Reading a minibinder's interface with the ribonuclease VapC

The surface covered by this binder, on the bacterial ribonuclease VapC, is a patch of strands carrying isoleucine, tyrosine and glutamine side chains. Around it lie the target's N-terminal tail, short loops, and helices with acidic residues. The binder has 72 residues and meets the patch mainly through three strands. All structures and outcomes here are computed predictions, with nothing measured in a laboratory.

Target sequence: MADVDAAVADTHALMYHASGSPRLGKRAAAHFARCEAREAILYVPVAVIWEVGLLARGARVNLRRPPREFFADLFTNPAYQEYVLTAEQVFDADELRFTRDPFDALIVAAARELGLPLLTRDSDIAGSGAVRTIW

Starting binder: NPNDLSIVAIMKRRNAYDVFLRRGGQLSGIRKARAPDADLLAARLEALAREEPSPDFSAGVARFRRIMEANR

The two are predicted to dock like this:
């Protein structure tokens, strides 16, 4: 199947990486470092892209550029792959009961569909057993 | 042969494939196809293998064919 590690990013993991934050977990940071070296794969669900845009518009994060440019730059590295949002993921997300946050539910649904671990520190997600998590 | 092309990952999505290419020890590109178009992608990769002969790449293309058959 794969000779390289692959994972899925949640919104906070991506934002901590982008800002150089020490709040990024050590295992998550190691995965991002391998992606920067083009030695691992990280899928970025469309729900994360949407949430980052909302956070930037609300001044909750500072991308230093429009979200469209931020993600266009990110995706020039083939290690980072946008992952499509589909109606089937929405239906799968709607069946998840551990969270009422639609972004978390959609992100978990994407990781489940891919069969990959999610880079997250969210204890509700980790405790749910819905997806393997790395931090 | 560090300049040789190889396939390092084949990710099956619900109705699609992502085929990751490597050259020089690093990811160099990706080829994507929806499941109904997977045979066309395989044929294109086989054509590329003829243009850039490499045992590792040819083996990777054969591996993609086997994964496709296993998921029919």
């Amino acid at each position: 199947m794969a000779d390289v590690d692959a994972a899925v990013a949640d919104t906070h993991a991506l934002m901590y990486h982008a800002s150089g934050s020490p709040r990024l977990g050590k295992r998550a940071a190691a995965h991002f470092a391998r992606c920067e070296a083009r030695e691992a794969i990280l899928y970025v669900p469309v729900a994360v892209i949407w949430e980052v845009g909302l956070l930037a518009r609300g001044a909750r994060v500072n991308l230093r550029r429009p979200p469209r440019e931020f993600f266009a730059d990110l995706f020039t590295n083939p290690a980072y792959q946008e992952y499509v949002l589909t109606a089937e993921q929405v239906f799968d997300a709607d069946e998840l009961r551990f969270t009422r946050d639609p972004f978390d539910a959609l992100i978990v649904a994407a990781a489940r569909e891919l069969g990959l671990p999610l880079l997250t520190r969210d204890s509700d997600i980790a405790g749910s057993g819905a997806v393997r998590t790395i931090w | 042969n560090p300049n040789d092309l190889s396939i390092v990952a084949i990710m099956k999505r619900r109705n699609a494939y992502d085929v990751f290419l490597r050259r020089g020890g690093q990811l160099s590109g990706i080829r994507k196809a929806r499941a109904p178009d997977a045979d066309l992608l395989a044929a294109r990769l086989e054509a590329l293998a003829r243009e850039e002969p490499s045992p590792d790449f040819s083996a990777g293309v054969a591996r993609f064919r086997r994964i496709m058959e296993a998921n029919r």

At the start, the binder's first strand runs along the target's tail, and the following loop reaches the acidic residues. The second strand lies over target Ile41 and Tyr43, and the third pairs with the backbone of target Arg38. Each mutant is made from the best binder so far, the incumbent, and compared with it.

The first mutation is Phe20 to Thr, in the second strand, where the ring rests on target Ile41, Tyr43 and Gln81. The predicted hold on the target is far looser, and the starting design stays. No reliable bound arrangement emerges, probably because a small, polar threonine cannot cover the surface that the ring buries.

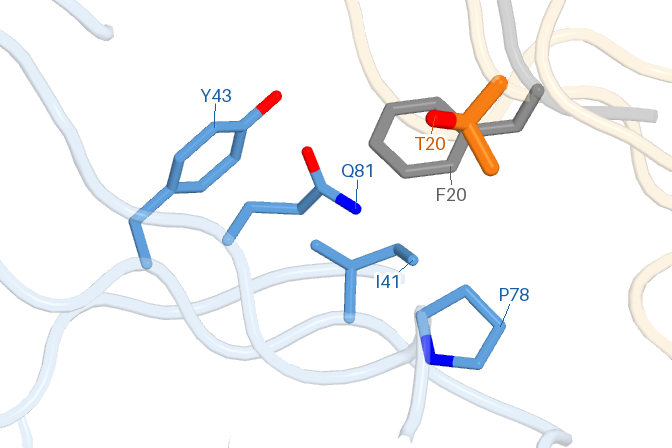
Phe20 to Thr, with the old side chain gray, the new one orange, and target Ile41, Tyr43, Pro78 and Gln81 blue. Here and below, any dashes link polar atoms that lie close in one sampled model; only those that persist from model to model count as bonds in the text.

Val8 to Ala alters a first-strand residue that touches target Val4 and makes a backbone hydrogen bond to target Asp3. Predicted binding is greatly enhanced, and this mutant becomes the incumbent. Ala8 still touches Val4 and now bonds to its backbone instead. Binder Arg22 gains contacts with target Met1 and Ala2, and binder Arg63 forms a salt bridge with Asp3, although binder Arg13 leaves target Leu114. The smaller side chain seems to let the tail settle differently.

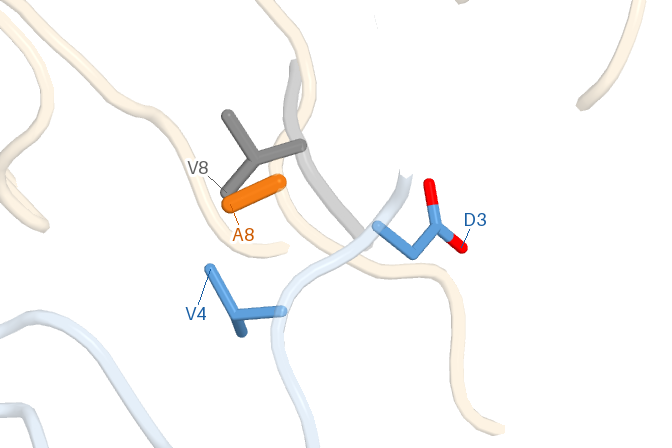
Val8 to Ala, beside target Asp3 and Val4.

Next comes Arg22 to Lys, in the second strand. The arginine lies against target Met1 and hydrogen bonds to the backbone of target Ala2. The modeled complex is strongly destabilized, so Arg22 stays. The mutant cannot be placed with confidence, which suggests that charge alone is insufficient and that arginine's reach or hydrogen bonding matters.

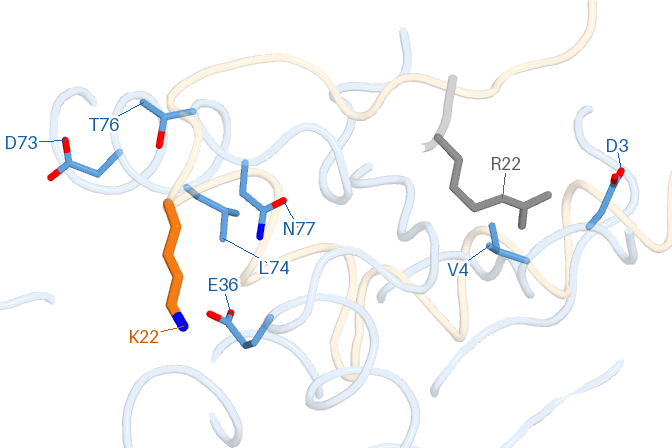
Arg22 to Lys, laid onto the incumbent's pose, with target residues including Asp3, Val4 and Glu36.

Arg63 to His changes the residue in the binder's second helix that pairs with target Asp3. The computed hold is looser, and the mutation is dropped. His63 only grazes target Met1. Binder Ala8 loses target Val4 and binder Arg22 stops leaning on Met1, while binder Arg13 regains target Leu114. A shorter, mostly neutral histidine apparently cannot keep the tail in place.

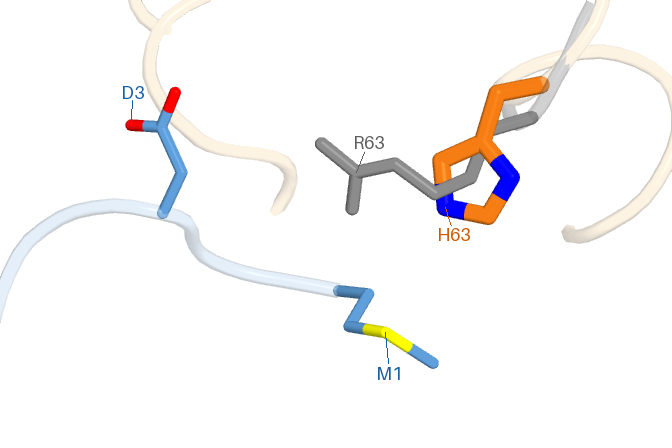
Arg63 to His, with target Met1 and Asp3.

Met11 to Ile replaces a first-strand side chain that sits against target Tyr43. Predicted binding is enhanced, and Ile11 joins Ala8 in the incumbent. Isoleucine touches the same tyrosine, so the contacts do not explain the gain. One possibility is that a less flexible, beta-branched residue better suits the strand.

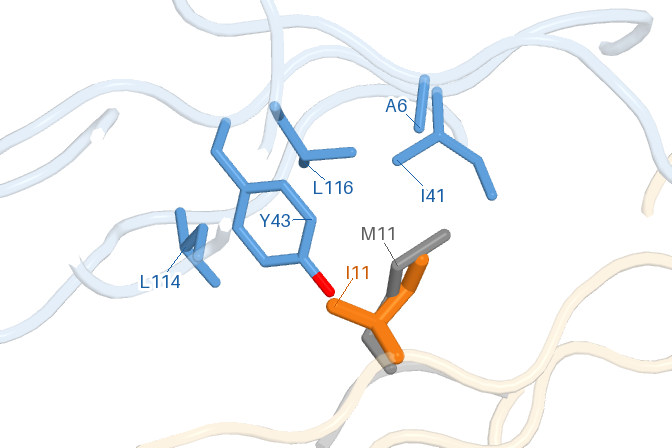
Met11 to Ile, among target Ala6, Ile41, Tyr43, Leu114 and Leu116.

Ser6 to Phe enlarges a first-strand residue that only brushes target Met1. When this is modeled, the complex is destabilized, and Ser6 is kept. The ring does pack against Met1, and binder Arg22 picks up target Val4. Added contacts need not mean a better design, and these leave the loss unexplained.

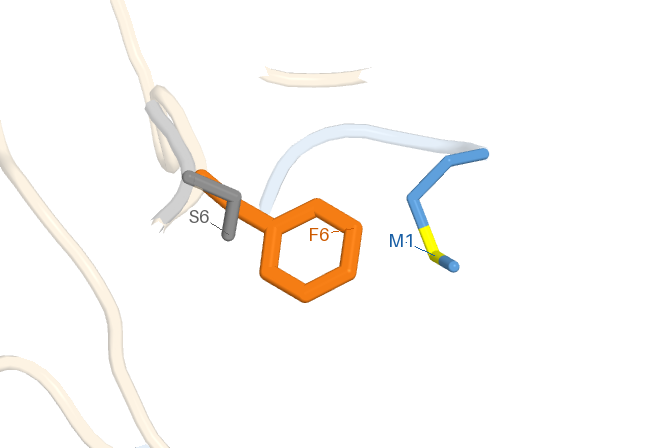
Ser6 to Phe, next to target Met1.

A double mutant combines Ile10 to Met, in the first strand, with Lys32 to Arg, in the third. Ile10 scarcely reaches target Asp3, and Lys32 hydrogen bonds to target Gln81. The expected hold is much looser, and neither mutation is retained. Arg32 keeps the bond to Gln81, while Met10 pairs with the backbone of target Met1. Binder Ala8 and Ala9 return to target Asp3 and Ala2, binder Arg22 trades its tail contacts for a salt bridge to Asp3, and binder Arg63 loses its own. This drift toward the starting arrangement may be the cost, though neither mutation can be singled out.

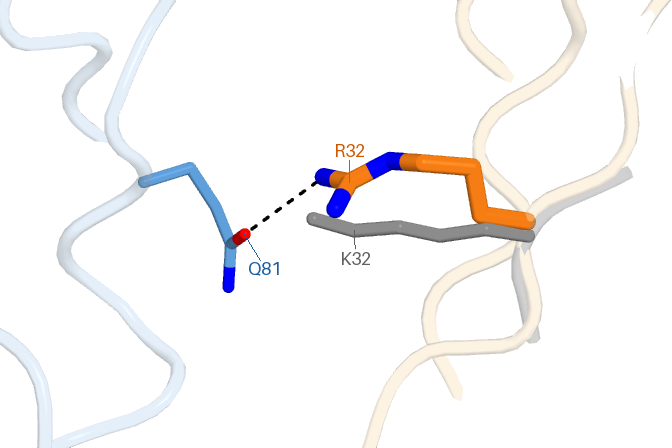
Lys32 to Arg, with target Gln81.

Ile10 to Arg comes together with Arg63 to Pro. Both old residues face target Asp3, the isoleucine glancingly and the arginine through a salt bridge. Computed binding is greatly diminished, and the incumbent stands. There is no dependable pose to inspect. Proline cannot form the salt bridge and tends to break helices, but the new charge at position 10 may also contribute.

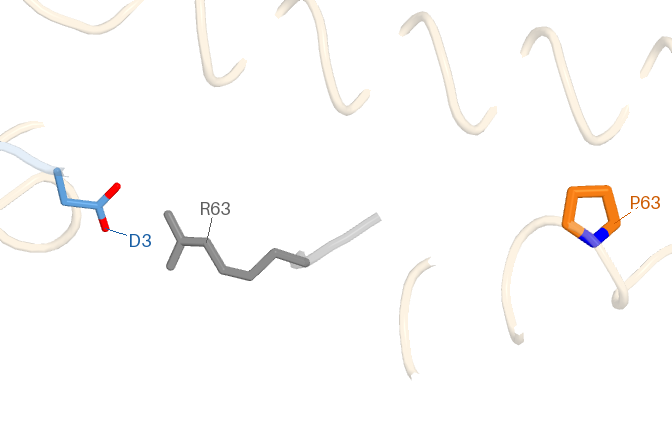
Arg63 to Pro, laid onto the incumbent's pose, with target Asp3.

Arg14 to Lys falls in the binder's loop, where arginine lies against target Glu88 and Glu113 and forms salt bridges with target Asp92 and Glu113. The modeled complex is essentially unaffected, and Arg14 remains. Lysine bridges to Glu88 and still touches Glu113, so this acidic cluster appears to offer a positive charge alternative partners.

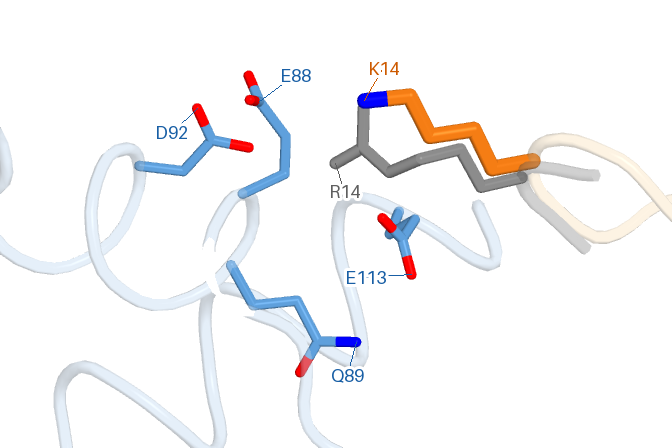
Arg14 to Lys, facing target Glu88, Gln89, Asp92 and Glu113.

Leu27 to Glu is paired with Arg63 to Lys. Leu27, in the third strand, bonds backbone to backbone with target Arg38 and nestles against it and target Pro78 and Ala79, while Arg63 pairs with target Asp3. The predicted grip is far looser, so both are discarded. No convincing complex forms. Burying a carboxylate in a largely nonpolar site is a plausible cause, although lysine's shorter reach could also matter.

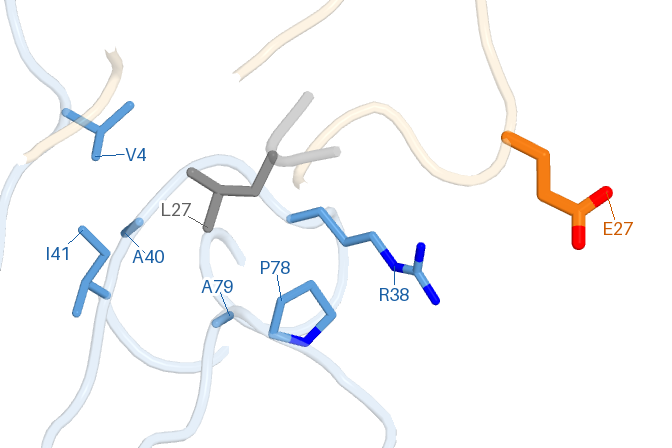
Leu27 to Glu, laid onto the incumbent's pose, with target residues including Arg38, Pro78 and Ala79.

Leu27 to Ile and Ile30 to Val both lie in the third strand, where Leu27 meets target Arg38, Pro78 and Ala79, and Ile30 now just skims target Gln81. Predicted binding is enhanced, and both mutations enter the incumbent. Ile27 keeps the leucine's contacts and adds target Ala40 and Ile41, while Val30 remains marginal. A fuller fit at position 27 is the likely reason, but the two mutations are not tested apart.

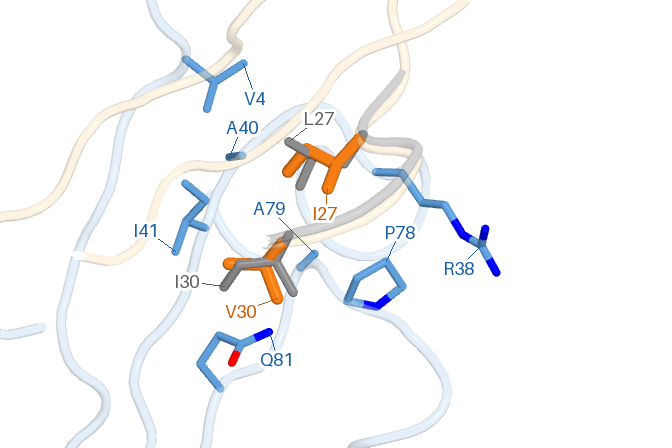
Leu27 to Ile and Ile30 to Val, with target residues including Arg38, Ala40, Ile41 and Gln81.

Ser6 to Leu accompanies Ile11 to Leu in the first strand. Ser6 hardly meets target Met1, and Ile11 rests on target Tyr43. In the model the complex is severely destabilized, and the incumbent is unchanged. The binder shifts, putting Leu6 on target Asp5 and Ile41 and Leu11 on target Tyr83. Binder Arg13 leaves Tyr83 for salt bridges with target Glu88 and Asp92, and binder Ala8 loses target Val4. The new contacts seem a poor exchange for the tail pairing, and either mutation could be responsible.

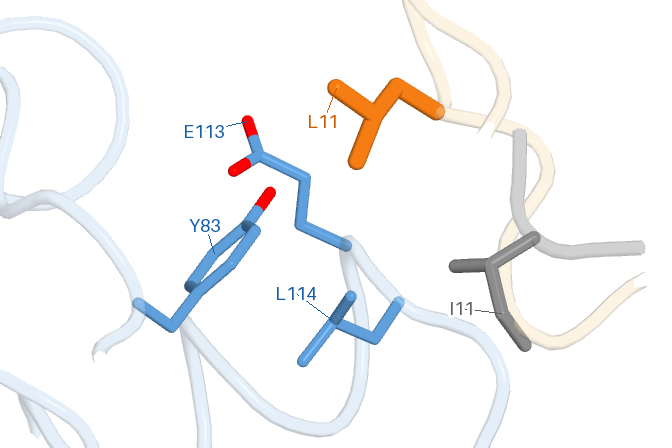
Ile11 to Leu, with the old binder laid onto the new pose, near target Tyr83, Glu113 and Leu114.

Gln26 to Phe is combined with Val30 to Ile in the third strand. Gln26 hydrogen bonds to the backbone of target Ala37 and leans on target Arg38, while Val30 grazes target Gln81. The computed hold is far looser, and neither is carried forward. The binder's placement becomes uncertain. Since earlier incumbents carry Ile30, suspicion falls on phenylalanine, whose side chain cannot make that hydrogen bond, though it is not tested alone.

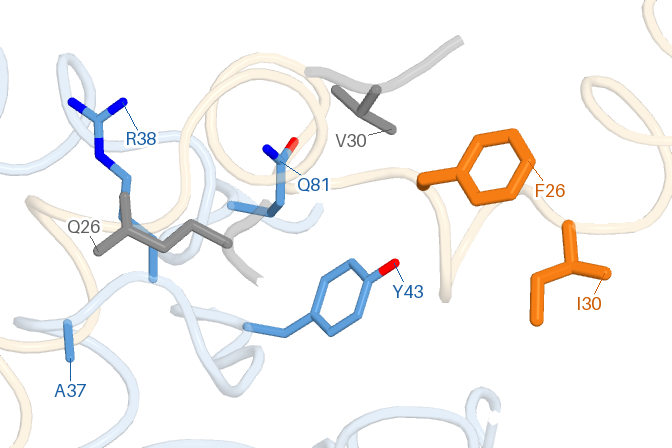
Gln26 to Phe and Val30 to Ile, laid onto the incumbent's pose, with target Ala37, Arg38, Tyr43 and Gln81.

Gln26 to Asp comes with Gly29 to Ser, replacing the partner of target Ala37 and Arg38 and a nearby glycine that lightly touches target Pro78. Expected binding is sharply diminished, and both are set aside. Again no trustworthy pose results. Aspartate is shorter and cannot donate a side-chain hydrogen bond, a lack it shares with phenylalanine, but losing glycine's backbone freedom may also hurt.

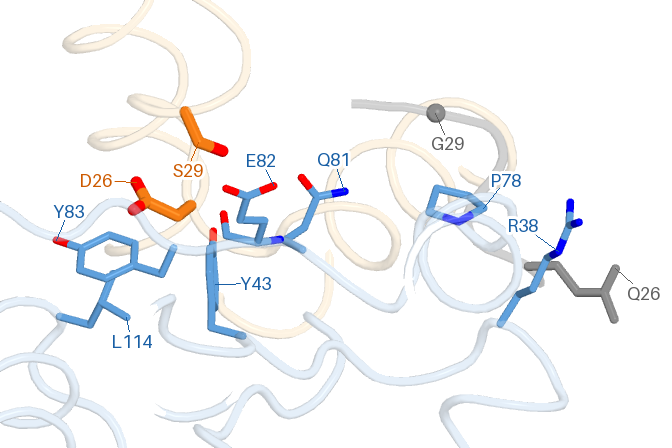
Gln26 to Asp and Gly29 to Ser, laid onto the incumbent's pose, with target residues including Arg38, Pro78 and Gln81.

Ser28 to Ile changes a third-strand residue at the very edge of target Pro78. The modeled complex is about as stable as before, and Ser28 stays. Isoleucine makes the same faint contact, so its extra bulk probably finds little to bury.

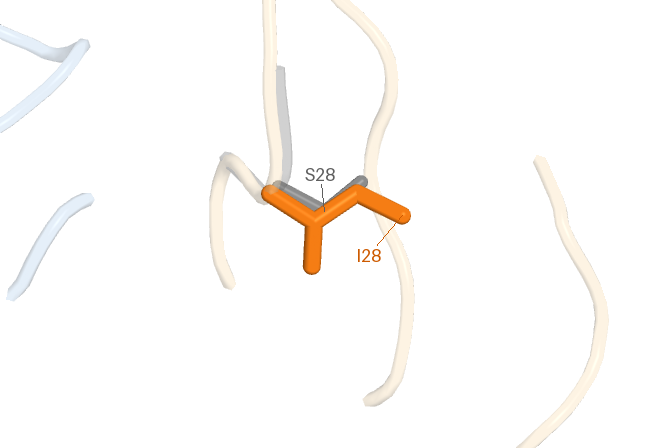
Ser28 to Ile, with no target residue close enough to draw.

Val61 to Ile lies in the second helix, where valine has no consistent contact with the target. The predicted hold is neither clearly tighter nor looser, and Val61 is kept. Isoleucine also makes no lasting contact, presumably the reason it matters so little.

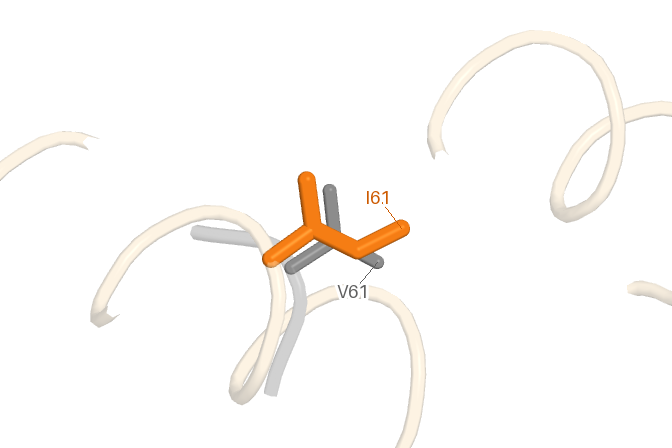
Val61 to Ile, with no target residue near enough to show.

The best design overall carries Val8 to Ala, Met11 to Ile, Leu27 to Ile and Ile30 to Val. It is predicted to bind far better than the start, with a confidently modeled interface.

Final binder: NPNDLSIAAIIKRRNAYDVFLRRGGQISGVRKARAPDADLLAARLEALAREEPSPDFSAGVARFRRIMEANR

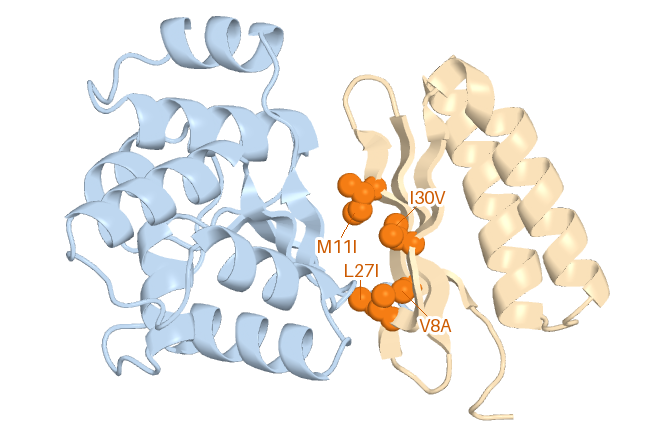
The whole final complex, with the target pale blue, the binder pale orange, and side chains that differ from the start as orange spheres.

The predictions favor a binder with a hydrophobic center: Phe20 over target Ile41, Tyr43 and Gln81, Ile11 on Tyr43, and Ile27 between the target loops bearing Arg38 and Pro78. At the target's tail they favor a small Ala8 paired with Val4, supported by arginines at binder positions 22 and 63. At the rim they favor Gln26 bonding to the backbone of target Ala37, and accept either arginine or lysine at position 14, facing the acidic cluster. Binder Arg13, Asp18 and Lys32 complete the interface at target Tyr83, Tyr43 and Gln81, though none is varied alone.

The predictions argue against threonine at binder position 20, lysine at 22, histidine at 63 and a bulky residue at 6. Less certainly, because the evidence comes from double mutants, they also disfavor a negative charge at 27, proline at 63, and replacing Ile10 or Gln26.